Q: Which surface of the target does this binder cover? The target is an ArsR family transcriptional regulator from Pseudomonadota, and the binder is a 91-residue minibinder.

Target sequence: MSQKTVDILRECIPTFTVLSDENRLMILHILFENGSLNVNDLTERLHLSRPAVSHHLKIMLDAGLVRVDQQGKERYYTVSLQQVGERFRRLMASFIADGCIKPLDD

Starting binder: MSKKQESLIVKGKFLVLAGLIYEYYKNNIPEELKSYFKIYEKIYEEFDEEEFQRQLDELKEEFGEDNEAVQLIELFLRVVKLQRRIFEKHQ

Structure prediction before any mutation:
Amino acid sequence: MSQKTVDILRECIPTFTVLSDENRLMILHILFENGSLNVNDLTERLHLSRPAVSHHLKIMLDAGLVRVDQQGKERYYTVSLQQVGERFRRLMASFIADGCIKPLDD
Amino acid sequence: MSKKQESLIVKGKFLVLAGLIYEYYKNNIPEELKSYFKIYEKIYEEFDEEEFQRQLDELKEEFGEDNEAVQLIELFLRVVKLQRRIFEKHQ
């Protein structure tokens, strides 16, 4: 595995760390199923306090896993995987170039 | 890094990233990602959690739990297990 691939892996560690939490993965799942939800909606679907849910959402927002839209007085969160998708593409290309993964035929 | 460590890192990372993007896109997968998802499906079908854990345990004994690659492999396995439990039960 080349140094370039190692560097790309290290750039992904913060994202993987955020994803290694059961509650944050459950939040992603709930948002996949429901689209856009506010903190109260998410809290009702989880066994966490509202401050704990808000804390998780802040972490996920800072990591680029969700985006937030202000709708009146409420903030609504939606899954946003654009950054993850770009990192995935870069990493797969690097692994293929290093011979770590063989591409399938088209 | 050993070839065993690299293999587990590649499999774990691939399962995590592709699994998330698969859930995000579902039936609207962009054309440029379709071949990568075929690779994902093969790795996912062949994934053996017990064997992955066994290999990880062997790496922990050889390199120690504080080894950077060991920690990364353990992180990937943790996320893969959560993704399978959470996303598969709700598909």

A: It covers a mostly helical, largely hydrophobic surface that includes the target's Phe16, Leu19, Phe32, Phe88 and Met92, along with its charged Arg10 and Glu22. Every structure and change in binding discussed here comes from a computational model that scores predicted interfaces, so none is measured.

Q: Each step makes swaps in the parent, the best binder so far. What comes of arginine in place of Glu23 and histidine in place of Phe76?

A: The pair ranks better and becomes the parent. Arg23 keeps glutamate's contact with target Phe32, adding a salt bridge to target Glu33 and a hydrogen bond to target His29. His76 lies against target Phe16, as phenylalanine does. The new charge pairing may help, but neither swap is tested alone.

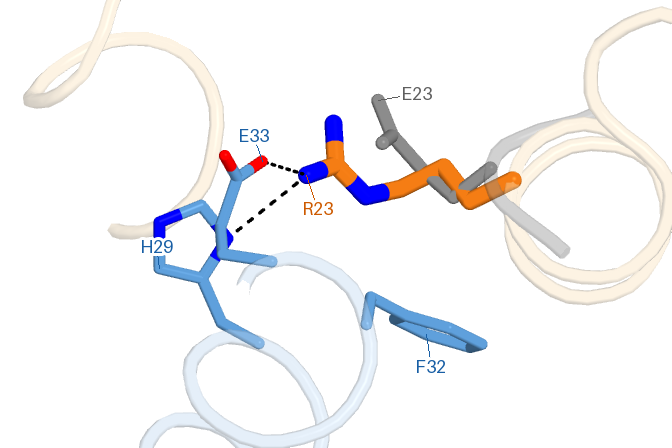
Arginine in place of Glu23, with the old side chain gray, the new one orange, and target His29, Phe32 and Glu33 blue. Here and below, any dashes link polar atoms that lie close in one sampled model; the text counts only contacts that most of the models share.

Q: What about leucine in place of Ala18 and valine in place of Tyr24?

A: That scores far below the parent, and no reliable binding pose emerges. In the parent's first helix, Ala18 meets target Phe88, while Tyr24 reaches target Phe32, Val79 and Leu81. Leucine may crowd the first site, and valine may be too short for the second.

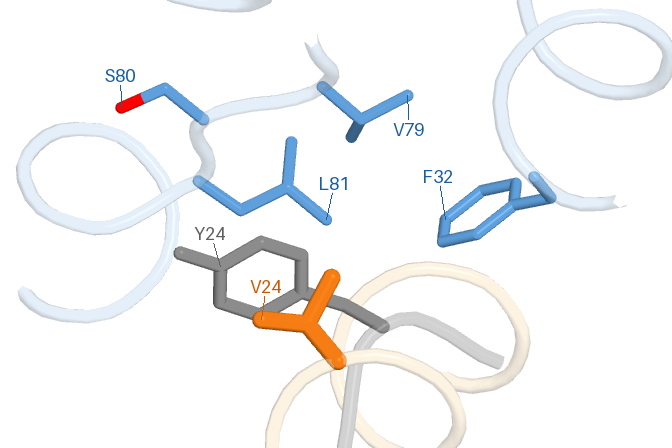
Valine in place of Tyr24, with target Phe32, Val79 and Leu81.

Q: And asparagine in place of Arg23, with glycine in place of Glu32?

A: This step is computed to be unfavorable. The parent has salt bridges from Arg23 to target Glu33 and from Glu32 to target Arg89, and the swaps remove both binder charges. Glycine could also loosen the second helix, though the variant's placement is too uncertain to confirm either idea.

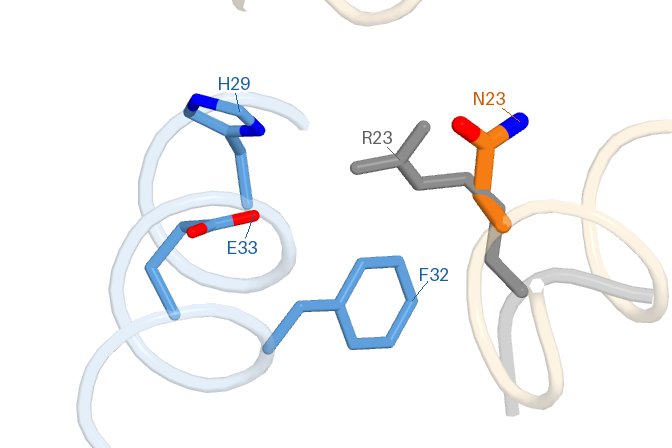
Asparagine in place of Arg23, with target His29, Phe32 and Glu33.

Q: How do leucine in place of Tyr24 and isoleucine in place of Tyr36 fare?

A: They are far inferior by the score, with no dependable model of the complex. Tyr24 normally covers the patch around target Phe32, and Tyr36, in the second helix, spans target Phe88, Met92 and Ile96. Both replacements are hydrophobic, which suggests that ring shape or reach matters at one site or both.

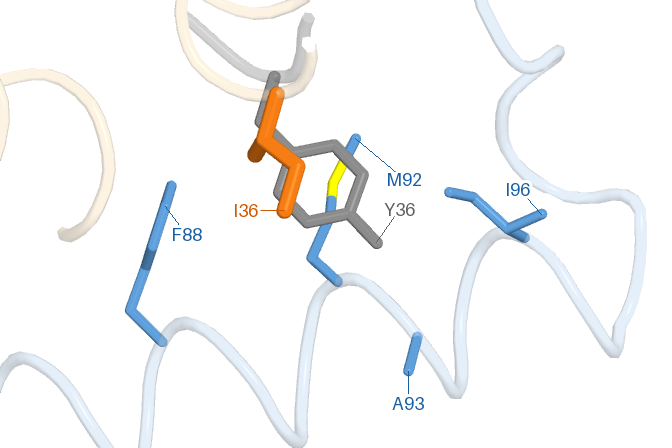
Isoleucine in place of Tyr36, with target Phe88, Met92 and Ile96.

Q: What happens with arginine in place of Glu68 and tyrosine in place of Leu75?

A: The variant ranks worse, and its pose is uncertain. In the parent's fourth helix, Glu68 forms a salt bridge with target Arg10, so arginine would bring like charges together. Leu75 rests on target Phe16, where a bulkier tyrosine might not fit.

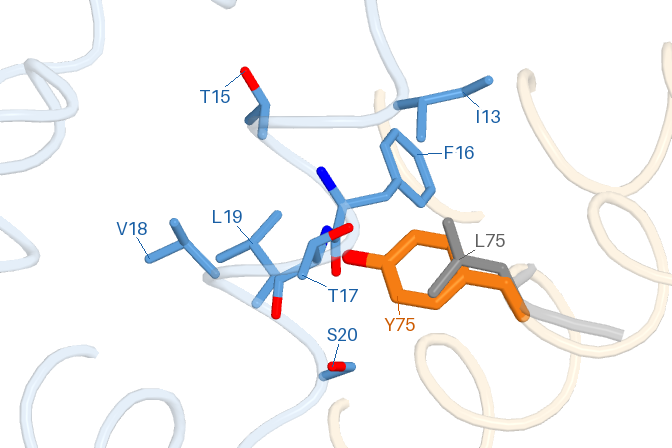
Tyrosine in place of Leu75, laid onto the parent's pose, with target Ile13, Phe16 and Thr17.

Q: Suppose the binder takes threonine in place of Phe14 and lysine in place of Arg78?

A: It scores far above the parent, and both swaps carry forward. Phe14 presses against target Phe88, Met92 and Ile101, whereas Thr14 only grazes target Phe88, Met92 and Phe95. Lys78 keeps arginine's contact with target Ser20, and binder Phe37 takes over from binder Leu33 against target Phe88. A smaller residue at 14 may let the helices settle more comfortably, but the contacts do not clearly explain so large a gain.

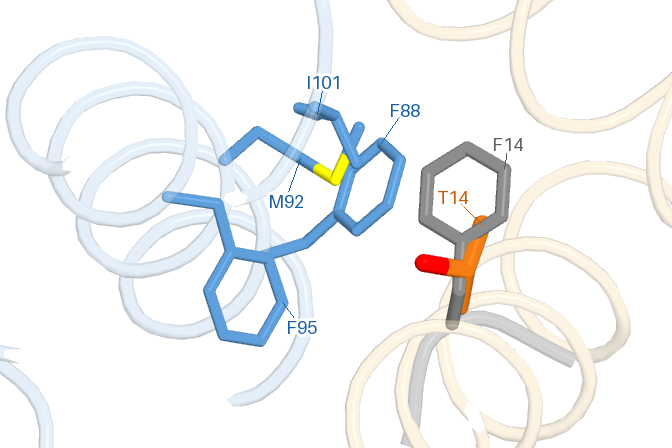
Threonine in place of Phe14, with target Phe88, Met92, Phe95 and Ile101.

Q: What of lysine in place of Ile9 and alanine in place of Ile39?

A: Together they are predicted to be very harmful, leaving no trustworthy pose. The parent's Ile9 touches target Leu9, and its Ile39 touches target Met92 and Ile101. Putting a charge at one hydrophobic contact while shortening another probably costs packing.

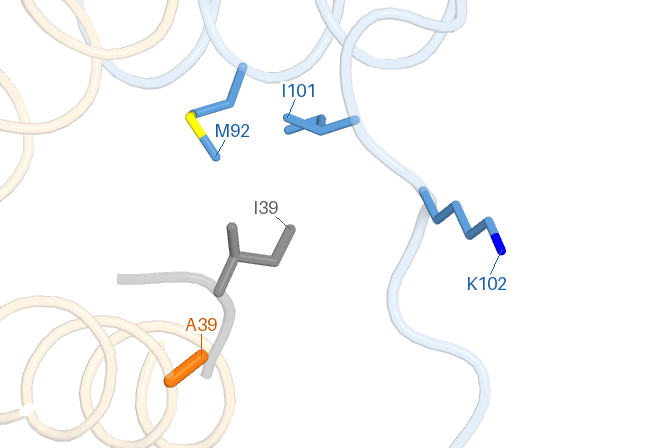
Alanine in place of Ile39, laid onto the parent's pose, with target Met92, Ile101 and Lys102.

Q: And glutamine in place of Met1, with isoleucine in place of Phe87?

A: That ranks far worse. In the parent, binder Met1 meets the target's own Met1, and Phe87 lies against target His29 and Phe32. Neither replacement holds a steady contact. The binder shifts, gaining contacts with target Leu19 and Gln82 while its Glu6, Ile9 and Val10 lose theirs with target Met1, Leu9 and Ile101. Either original residue may help keep it aligned.

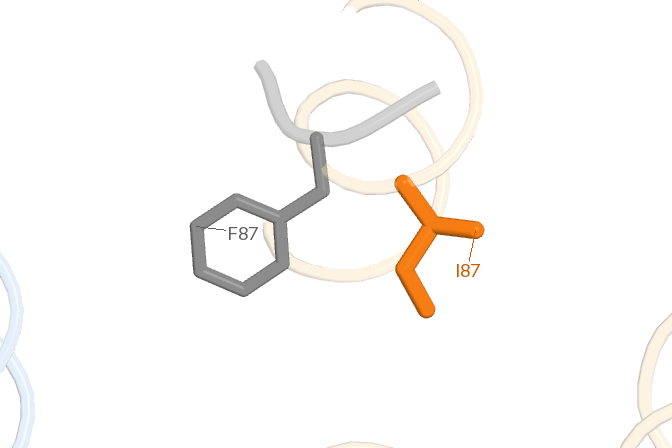
Isoleucine in place of Phe87, with the old binder laid onto the new pose and no target residue near enough to draw.

Q: How about valine in place of Ala18 and tryptophan in place of Tyr36?

A: The pair is computed to be strongly unfavorable, and the binder cannot be placed reliably. Both parent residues touch target Phe88, with Tyr36 also reaching target Arg89, Met92 and Ile96. Enlarging both may overfill the space along that target helix, and valine is also less suited to a helix than alanine.

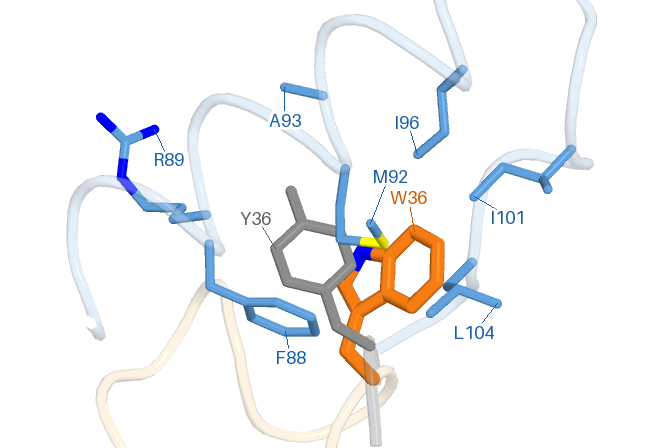
Tryptophan in place of Tyr36, with target Phe88, Arg89, Met92 and Ile96.

Q: What follows from tyrosine in place of Ile39 and threonine in place of Lys78?

A: The design scores far below the parent, without a credible pose. Tyrosine may be too large for the spot Ile39 fills beside target Met92 and Ile101. Threonine, short and branched, may fail to reach target Ser20 or may strain the fourth helix.

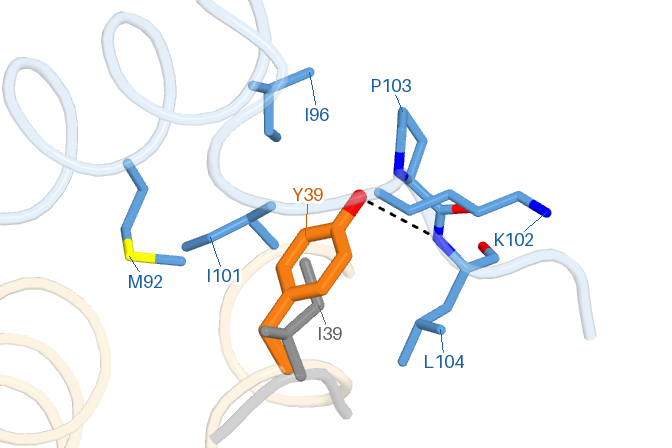
Tyrosine in place of Ile39, with target Met92, Ile101 and Leu104.

Q: And tryptophan in place of Leu20, with glutamine in place of Lys78?

A: This is far inferior by the score, and its bound arrangement is unresolved. Leu20 sits against target Leu19, where tryptophan's double ring could clash. Glutamine removes the positive charge beside target Ser20, as threonine does, but each comes with a bulky partner swap that could explain the loss.

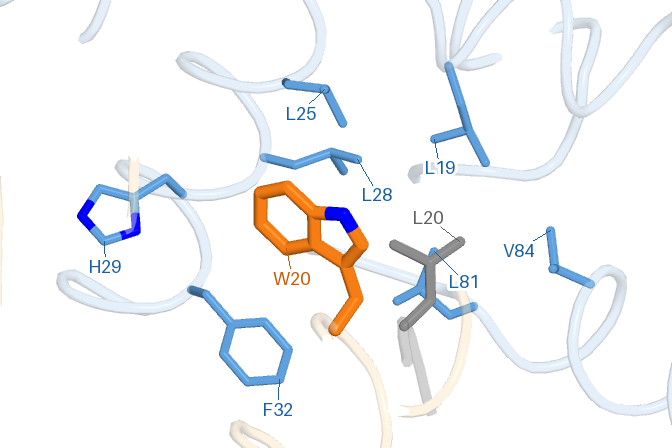
Tryptophan in place of Leu20, with target Leu19, Phe32, Leu81 and Val84.

Q: What do methionine in place of Ser35 and asparagine in place of Arg85 do?

A: They are predicted to be harmless but bring no gain, so the parent stays. Ser35 has no steady partner, and Met35 only brushes target Ile96. Asn85 gives up the salt bridge to target Glu22, while binder Tyr24 gains a hydrogen bond to target Gln82. The bridge may be dispensable, or its loss may be offset.

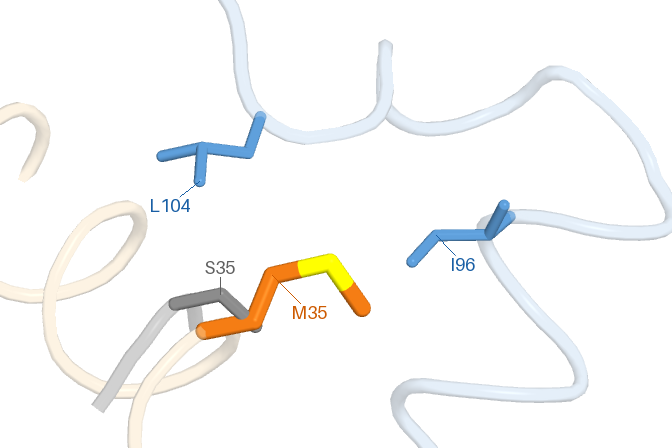
Methionine in place of Ser35, with target Ile96 and Leu104.

Q: How does the binder fare with alanine in place of Lys13 and glycine in place of Ala18?

A: It ranks better and becomes the parent. Lys13 contacts target Leu9, Phe16 and Leu91 and hydrogen-bonds to that Leu9's backbone, while Ala13 hardly reaches them. Gly18 likewise only skims target Phe88. Elsewhere some contacts lapse, but binder Thr14, Leu20 and Tyr36 pick up target Met92, Leu81 and Ala93, respectively. Less bulk, or removing a charge from hydrophobic surroundings, may seat the first helix better.

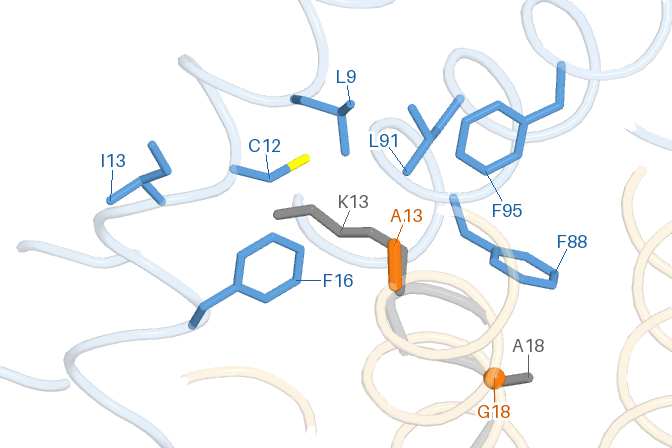
Alanine in place of Lys13 and glycine in place of Ala18, with target Leu9, Phe16, Phe88 and Leu91.

Q: What about leucine in place of Lys42 and tryptophan in place of Leu82?

A: That step is predicted to be very harmful, and it yields no convincing pose. Lys42 leans on target Leu104, a contact leucine could plausibly keep. Leu82 fits among target Ser20, Glu22 and Leu25, so crowding by tryptophan seems the likelier cause, though it is not isolated.

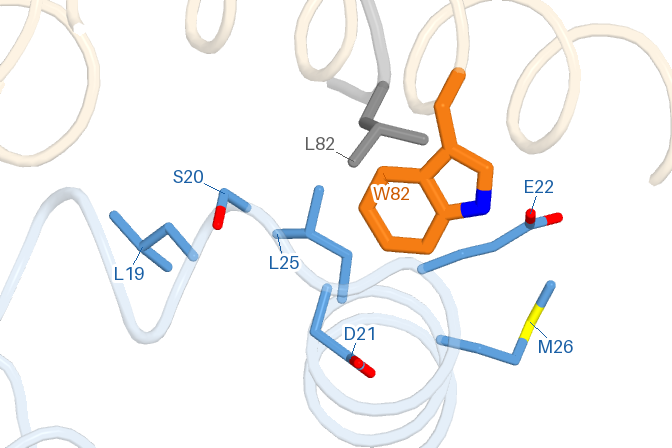
Tryptophan in place of Leu82, laid onto the parent's pose, with target Ser20, Glu22 and Leu25.

Q: And glutamate in place of Leu17, with tyrosine in place of Glu32?

A: The variant scores about level with the parent and is not kept. Glu17 preserves leucine's contacts with target Phe16 and Phe88, adding a salt bridge to target Arg87 and a hydrogen bond to the backbone of target Phe88. Tyr32 meets target Arg89 more fully than Glu32 now does. The new polar bonds may only repay the cost of burying a charge.

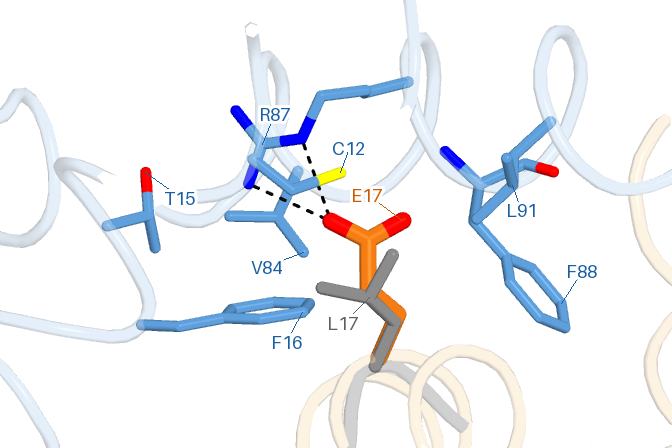
Glutamate in place of Leu17, with target Phe16, Arg87 and Phe88.

Q: What comes of glutamate in place of Arg23 and lysine in place of Arg85?

A: The pair is computed to be neutral, and the parent stands. Glu23 still touches target Phe32 but loses the bridge to target Glu33, while Lys85 maintains the one to target Glu22. This cautions against crediting the first step's gain to arginine alone.

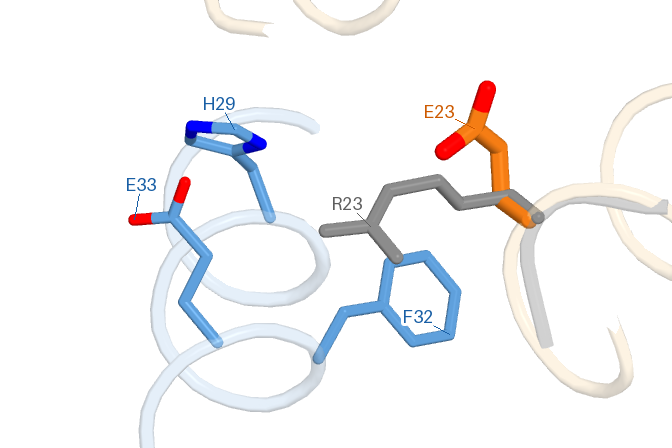
Glutamate in place of Arg23, with target His29, Phe32 and Glu33.

Q: How about leucine in place of Ile21 and tyrosine in place of Phe87?

A: They rank about the same as the parent and are not carried forward. Leu21 keeps isoleucine's contact with target Phe88 and adds target Leu81, Val84 and Gly85. Tyr87 holds target His29 but loses target Leu25 and Phe32, so gains and losses may cancel.

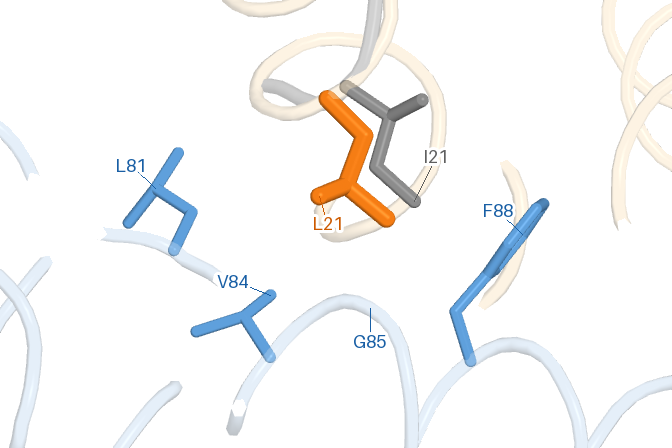
Leucine in place of Ile21, with target Leu81, Val84, Gly85 and Phe88.

Q: And lysine in place of Arg23, with phenylalanine in place of Tyr36?

A: By the score this is roughly a tie, so the parent remains. Lys23 touches target Phe32 without bridging to target Glu33. Phe36 covers the same target residues as tyrosine, namely Phe88, Arg89, Met92, Ala93 and Ile96, suggesting that the ring matters more than its hydroxyl.

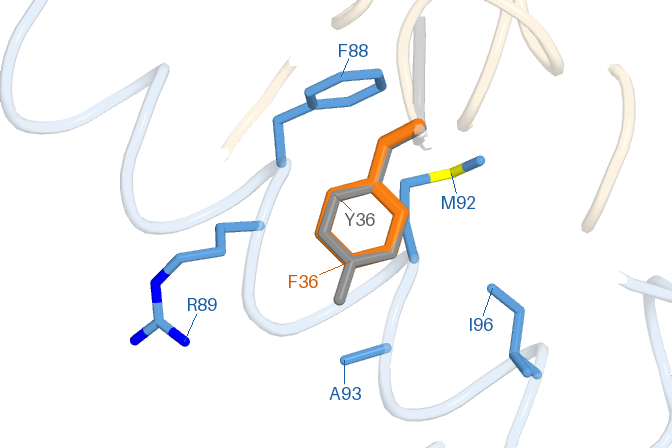
Phenylalanine in place of Tyr36, with target Phe88, Arg89, Met92, Ala93 and Ile96.

Q: Which design ranks best overall?

A: The one carrying Ala13, Thr14, Gly18, Arg23, His76 and Lys78. It ranks far better than the start and has a confidently predicted interface.

Its sequence: MSKKQESLIVKGATLVLGGLIYRYYKNNIPEELKSYFKIYEKIYEEFDEEEFQRQLDELKEEFGEDNEAVQLIELHLKVVKLQRRIFEKHQ

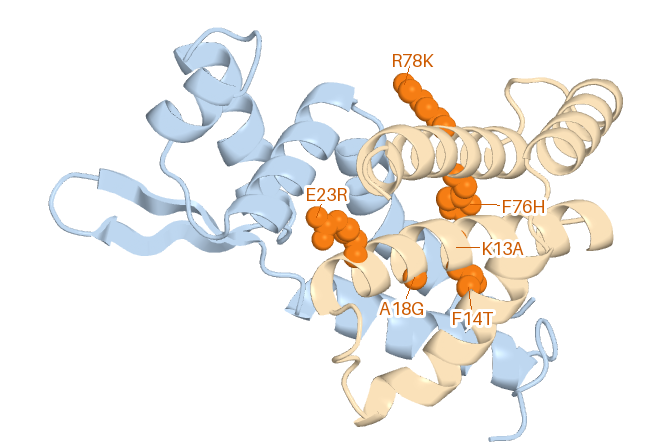
The whole final complex, with the target pale blue, the binder pale orange and the side chains that differ from the start as orange spheres.

Q: What does this target want from a binder?

A: The predictions favor broad hydrophobic coverage with carefully sized side chains, though paired swaps make each preference an inference. Binder Val16, Leu17, Leu72, Leu75 and His76 surround target Phe16. Aromatic rings appear preferred at binder 24 near target Phe32, at 36 along the helix bearing target Phe88 and Met92, and at 87 beside target His29. Medium aliphatic side chains suit binder 9, 20, 39 and 82, while small ones suit 13, 14 and 18.

Among charges, the predictions lean toward glutamate at binder 68 facing target Arg10 and lysine at 78 beside target Ser20, whereas the salt bridges from 23 and 85 look replaceable. They disfavor designs that enlarge binder 18, put tryptophan at 20, 36 or 82, markedly shrink or enlarge 39, or trade the rings at 24, 36 and 87 for aliphatic side chains.